The target is a Toprim domain-containing protein from Nitrososphaerota.

Target sequence: MVEVDQGGVRGSGVKASRRRVDLLDAFMDLVWKLALESRCGTPIIVEGKRDAESLRRLGVRGEIILLRSIRGVRRLFEGREVGRVILLMDLDREGERAMKLVKKSLEGVVGEVDTSYWRRLHAFKSLGFTQIENLHRIPEKILPRNSHP

Starting nanobody (VHH), numbered sequentially along the chain: DVQLVESGGGLVQAGGSLRLSCAASGFTFSDYSMYWGRQAPGKGREWVSGINIDIPYPAYASSVKGRFTISRDNAKNTLYLQMNNLKPEDTALYYCVKDGDIDDDGTVSPNELDYWGQGTQVTVSS

Predicted starting complex, target first:
Amino acid sequence: MVEVDQGGVRGSGVKASRRRVDLLDAFMDLVWKLALESRCGTPIIVEGKRDAESLRRLGVRGEIILLRSIRGVRRLFEGREVGRVILLMDLDREGERAMKLVKKSLEGVVGEVDTSYWRRLHAFKSLGFTQIENLHRIPEKILPRNSHP
Amino acid sequence: DVQLVESGGGLVQAGGSLRLSCAASGFTFSDYSMYWGRQAPGKGREWVSGINIDIPYPAYASSVKGRFTISRDNAKNTLYLQMNNLKPEDTALYYCVKDGDIDDDGTVSPNELDYWGQGTQVTVSS
Repeated sequence: MVEVDQGGVRGSGVKASRRRVDLLDAFMDLVWKLALESRCGTPIIVEGKRDAESLRRLGVRGEIILLRSIRGVRRLFEGREVGRVILLMDLDREGERAMKLVKKSLEGVVGEVDTSYWRRLHAFKSLGFTQIENLHRIPEKILPRNSHP
Repeated sequence: DVQLVESGGGLVQAGGSLRLSCAASGFTFSDYSMYWGRQAPGKGREWVSGINIDIPYPAYASSVKGRFTISRDNAKNTLYLQMNNLKPEDTALYYCVKDGDIDDDGTVSPNELDYWGQGTQVTVSS
């Protein structure tokens, strides 16, 4: 029999385990690539200090810029030859607005405004994730916590 | 003073295995994320694998995932890289890398924060 579990929401531990493995793979790949871009000099813009702290825990070591005002961020990049910048605002309504406004403000100032990491983070909203300051906690939400002293 | 001494490299045929070791001293080993990097002839440095102290699972470059396994022994201050199913493309100088310090506001000085050892040569013949 080749019947597929209808809905796929609840059925077998195999499906739940595969979903968790897929989420973990996606998270590890995202963080690895993000950290590499940062170490190679690509700046990352976040909303606040706690967001930056979370990225630092994940191995991001390059420039992280706090969005204090849209005009301020634009002025920071004017006169610099920046080929690419990564935006990581929160995954809520205000963060989505900020993503659009910052991207528009940086048009013509930087070579590329990258929103792809922000889009990939949407895979983790099913775990209750919406705030960049909690990015480093995603692995805890994906896999059951086993005590490891 | 920070010291990272890599060993375990050598010449191996394609499909073979090697285990690299990195003896660390001069810092509290267990407090730092640790990485393996490599540099193939005529190419820039590439990050191969890492253990982040805040992430419970190791990370790997896509080119080595499933073939390489990073591990650490905090009691021995040693980082390891088990390399299986080696390919000629894996030929490189392999470096142990210590992650840098982060100050209170998350500011990091890019060029002084990663400490790279002297490296151990891995050569994979066809």

All structures and binding outcomes described here were predicted by computation, not measured.

## Variant 1: D54N

The first change to the binder was D54N, in CDR2, where the aspartate had rested against target R57. The predicted outcome for binding was an improvement over the starting design.

N54 kept that contact and added a hydrogen bond to the backbone of R57. Asparagine is about the size of aspartate, but its amide can donate a hydrogen bond, which probably explained the gain. This variant became the current lead.

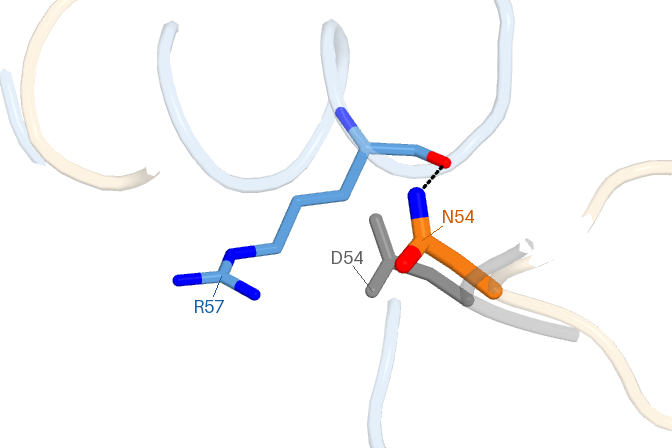
D54N beside target R57, with the old side chain in gray, the new one in orange and the target in blue. Here and below, any dashes link polar atoms that lie close in one sampled model; the text goes by what most predictions agree on, which may be fewer bonds.

## Variant 2: P58I

Binder P58, in CDR2, only grazed target M28. With the change P58I, the binder was predicted to bind far less readily than the current lead.

No reliable bound arrangement emerged, and proline was kept. So light a contact did not explain the loss, but proline restricts the backbone and may have held the loop in shape.

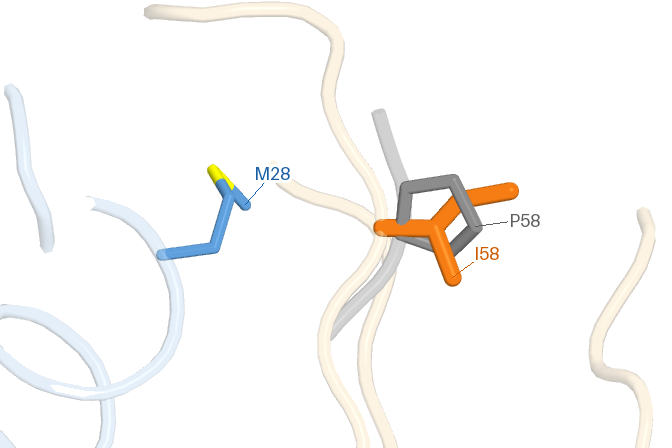
P58I laid onto the earlier design's pose, near target M28.

## Variant 3: Y35W

In the current lead, Y35 of CDR1 lay against target W32. The binder bearing Y35W fell far short of that lead in predicted binding.

The variant could not be placed on the target with confidence. Tryptophan preserves aromatic character, but its double ring may have been too bulky for the space beside W32. Tyrosine stayed.

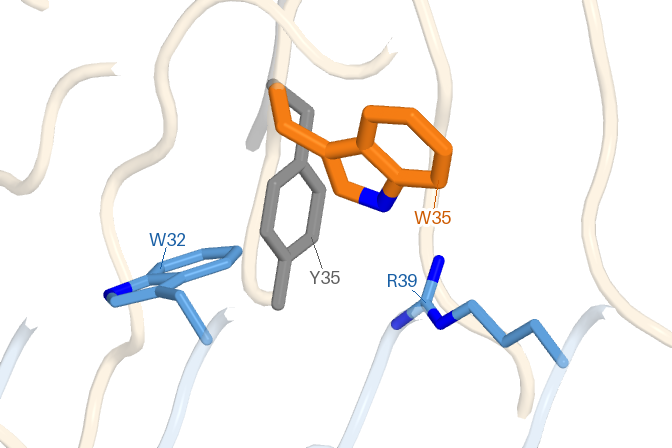
Y35W with target W32 and R39.

## Variant 4: Y57I

Binder Y57, in CDR2, touched two target leucines, L24 and L143. Carrying Y57I, the binder was improved in modelled binding relative to the current lead.

I57 kept the contact with L24 and met target M28 instead of L143, which binder P56 now reached. A compact, branched hydrocarbon probably fitted this nonpolar patch better than a long ring with a polar tip. Y57I joined D54N in the current lead.

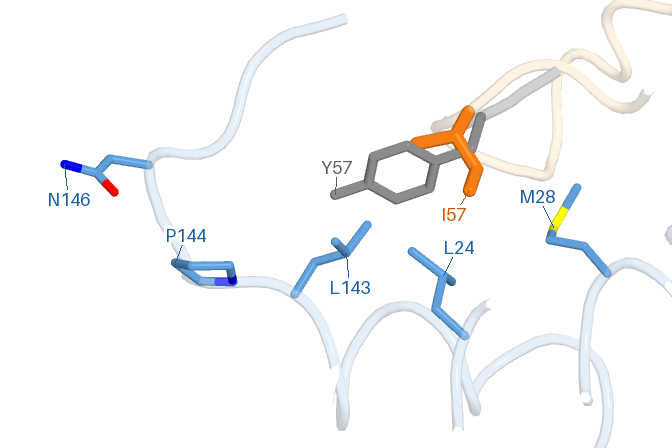
Y57I among target L24, M28, L143, P144 and N146.

## Variant 5: Y35M

The change Y35M put a flexible, nonpolar chain in place of the binder ring that leaned on target W32. It gave a predicted affinity that was severely compromised against the current lead.

No dependable complex was obtained, and the change was dropped. Hydrophobicity alone was apparently not enough here; the shape of tyrosine, or its hydroxyl, may have mattered too.

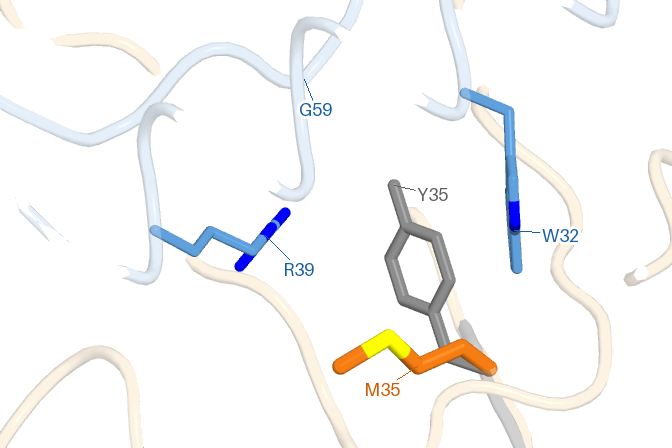
Y35M laid onto the earlier design's pose, with target W32, R39 and G59.

## Variant 6: I102Y

In CDR3, binder I102 sat against target R56 and R61. The prediction for I102Y suggested poorer binding than that of the current lead.

Y102 touched the same two arginines, so the contacts did not account for the decline. Aromatic rings often stack well on arginine, but this one brought no new partner, and isoleucine was retained.

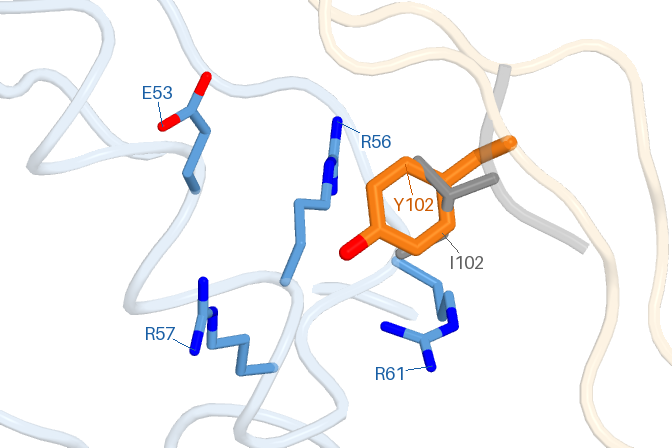
I102Y with target E53, R56, R57 and R61.

## Variant 7: P56V

The change P56V was made in CDR2, where the proline contacted target P139 and L143. The computed outcome was a steep decline in binding from the current lead.

The variant's position on the target was uncertain, leaving no contacts to interpret. Valine branches close to the backbone and may have suited this bend in the loop poorly. It was not carried forward.

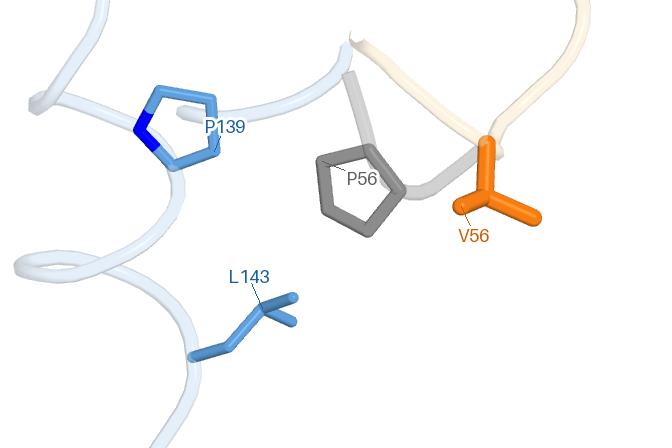
P56V near target P139 and L143.

## Variant 8: Y35R

Y35R exchanged the binder tyrosine beside target W32 for a long, positively charged side chain. The binder was now expected to bind much less readily than the current lead.

No convincing binding geometry was found, and Y35 remained. Repulsion from nearby target R39 was possible, but uncharged tryptophan and methionine had also fared badly. The simpler inference was that all three lost a fit particular to tyrosine.

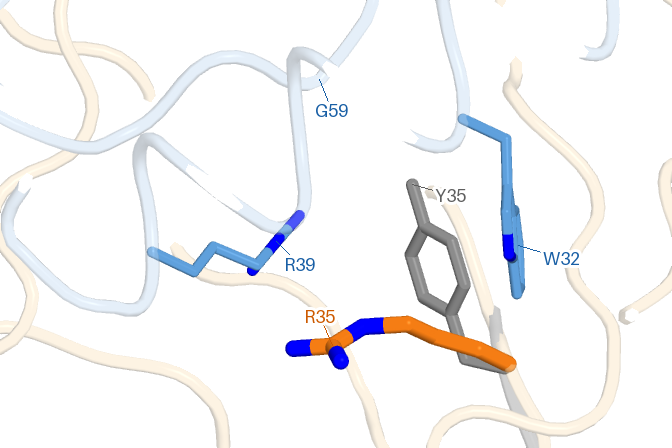
Y35R laid onto the earlier design's pose, with target W32, R39 and G59.

## Variant 9: I55T

Binder I55, in CDR2, nestled against target M28 and L58. In the prediction, the binder bearing I55T underperformed the current lead by a wide margin.

The complex was too uncertain to read. Threonine is branched like isoleucine but is shorter and carries a hydroxyl, so it probably covered these two nonpolar residues less well. Isoleucine was kept.

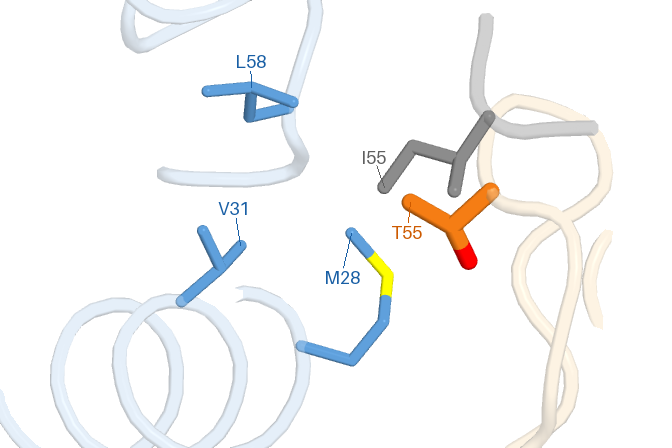
I55T with target M28, V31 and L58.

## Variant 10: P56N

Binder P56 still lay against target P139 and L143. Carrying the small, polar replacement P56N, the binder showed better predicted binding than the current lead.

N56 itself made no lasting contact with the target. Elsewhere, binder I55 and I57 both gained contact with target P139, and binder V108 with target R61. Asparagine readily adopts turn conformations that valine disfavors, so it may have let the loop settle with its neighbors better placed. P56N joined D54N and Y57I in the current lead.

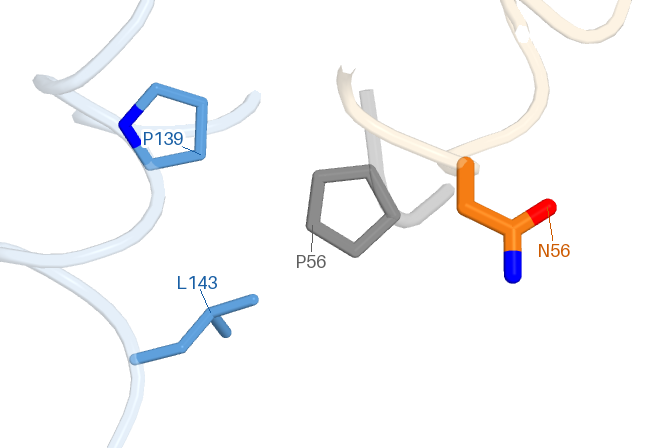
P56N near target P139 and L143.

## Variant 11: N54D

Binder N54 touched target R57 and hydrogen-bonded to its backbone. Introduced into the current lead, the reversion N54D greatly weakened the computed affinity.

D54 still touched R57 and formed a salt bridge with it, but the backbone hydrogen bond was gone. Together with the first variant, this suggested that the bond was worth more here than a charge pair, perhaps because a backbone is a steadier partner than a flexible arginine side chain. N54 stayed.

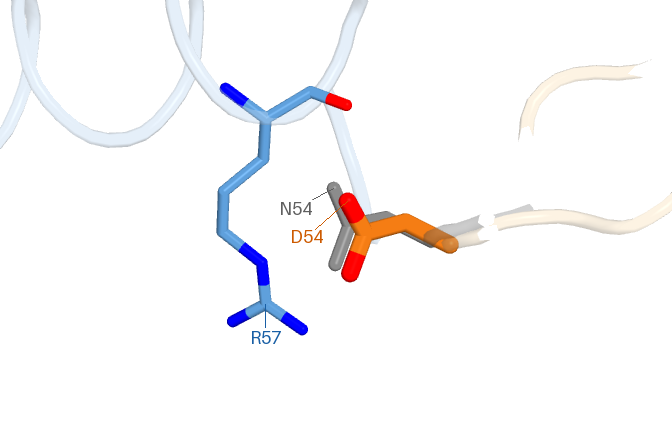
N54D beside target R57.

## Variant 12: G106W

Binder G106, in CDR3, used its backbone to hydrogen-bond to target R56. Modelling G106W suggested poorer binding than that of the current lead.

The tryptophan reached target K49 and A52, while binder V108 lost its contact with target R61. The large ring may have found new surface at the cost of shifting the rest of the loop. Glycine was retained.

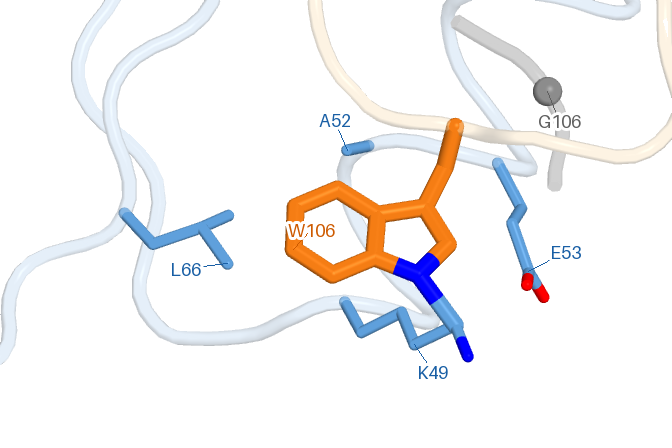
G106W with target K49, A52, E53 and L66.

## Variant 13: G100L

The change G100L was made at a CDR3 glycine that scarcely reached target R61. The outcome for predicted binding was an improvement on the current lead.

L100 settled against R61. Although arginine is charged at its tip, its hydrocarbon stem and flat face offer surface for packing, and leucine probably filled open space alongside them. G100L entered the current lead with D54N, P56N and Y57I.

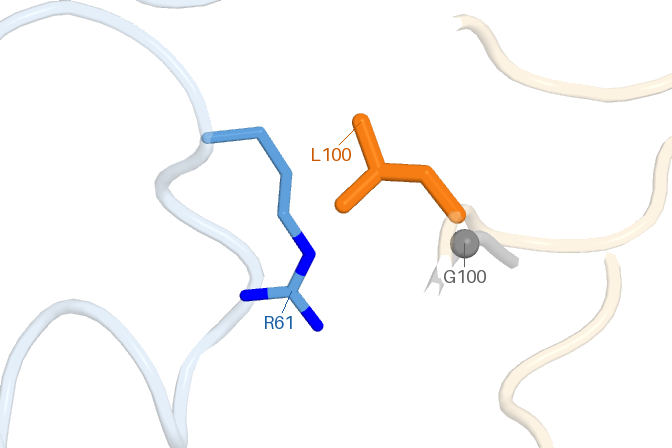
G100L beside target R61.

## Variant 14: A59W

Binder A59, in CDR2, set its methyl group against target W32. With A59W, the binder was predicted to engage the target far less readily than the current lead.

W59 touched target M28 as well as W32, and binder I57 gained target L143. However, binder W47 lost target R39, and binder N52 lost both its packing and its backbone hydrogen bond with target L58. The added bulk seemed to lever the binder away from more valuable contacts, and alanine was kept.

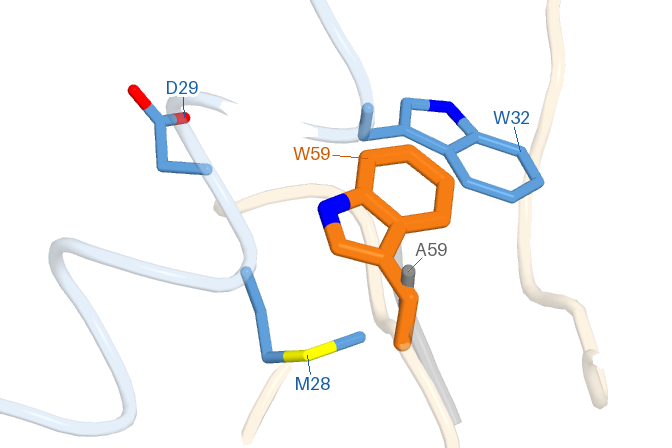
A59W with target M28, D29 and W32.

## Variant 15: L100N

Binder L100 rested on target R61. The binder bearing L100N, similar in size but polar, trailed the current lead badly in computed binding.

N100 hardly met R61, and binder V108 lost its packing against target R56 and R61. New contacts appeared: binder T107 touched target L66, the V108 backbone hydrogen-bonded to R56, and binder S109 to the backbone of target E63. These apparently could not replace nonpolar packing on the arginines, so leucine stayed.

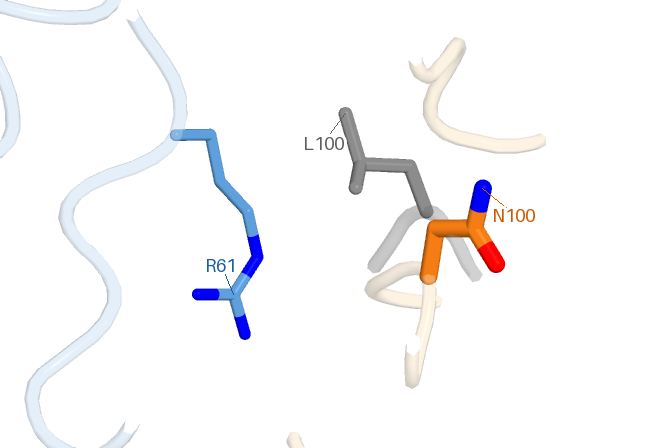
L100N beside target R61.

## Variant 16: G50Y

Binder G50, in CDR2, made only glancing contact with target W32. Introducing G50Y gave a predicted affinity far below that of the current lead.

Y50 and binder A61 now met W32, and binder I57 reached target L143. In exchange, binder Y35 lost W32, and binder N52 lost its packing and hydrogen bond with target L58. As with A59W, a large ring near W32 probably displaced established contacts. The change was not kept.

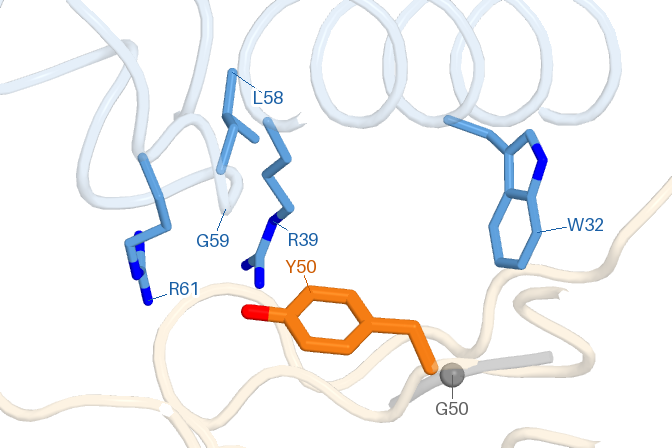
G50Y among target W32, R39, L58, G59 and R61.

## Variant 17: G50Q

G50Q placed a flexible, polar side chain on the same binder glycine at the edge of target W32. The prediction pointed to much poorer binding than that of the current lead.

No trustworthy placement on the target emerged, and glycine remained. Since both a ring and a slimmer amide had fared badly, the likely problem was a lack of room.

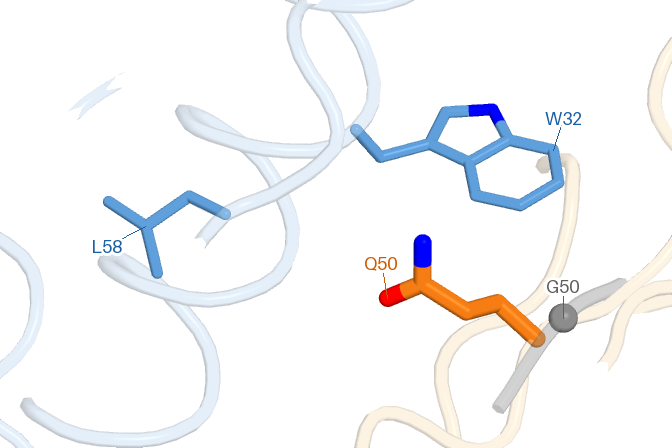
G50Q with target W32 and L58.

## The final design and what the target favored

The best design overall carried D54N, P56N, Y57I and G100L. Its predicted binding was far better than that of the starting nanobody, and its interface was modelled with confidence.

Final sequence: DVQLVESGGGLVQAGGSLRLSCAASGFTFSDYSMYWGRQAPGKGREWVSGINININIPAYASSVKGRFTISRDNAKNTLYLQMNNLKPEDTALYYCVKDLDIDDDGTVSPNELDYWGQGTQVTVSS

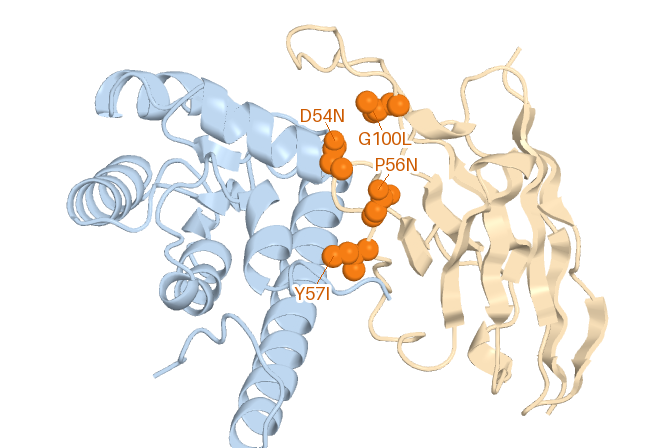
The whole final complex, with the target in pale blue, the binder in pale orange and the side chains that differ from the start as orange spheres.

Against the target's nonpolar patch of L24, M28, L58 and P139, the predictions favored isoleucine at binder positions 55 and 57. Between them, asparagine at 56 did better than proline or valine, probably through loop shape. Binder N52 and N54 supplied neutral amides that hydrogen-bonded to the target backbone at R57 and, for N52, L58.

Around target W32, the predictions favored keeping binder Y35 and small residues at 50 and 59. Framework W47, which was never varied, also covered W32 along with target L36 and R39.

The target's arginines took both charged and nonpolar partners. Binder D99 formed salt bridges with target R39 and R61, and binder D114 with R39, while binder K65 paired with target D25; none of these pairs was tested by a change. Aliphatic binder residues L100, I102 and V108 gathered on target R61, with V108 also reaching R56.

The predictions disfavored bulk at binder positions 50, 59 and 106, the polar replacements tried at 55 and 100, aspartate at 54, tyrosine at 102, and every replacement tried for Y35 or P58. Large side chains that gained new contacts while displacing those of their neighbors were predicted to weaken binding.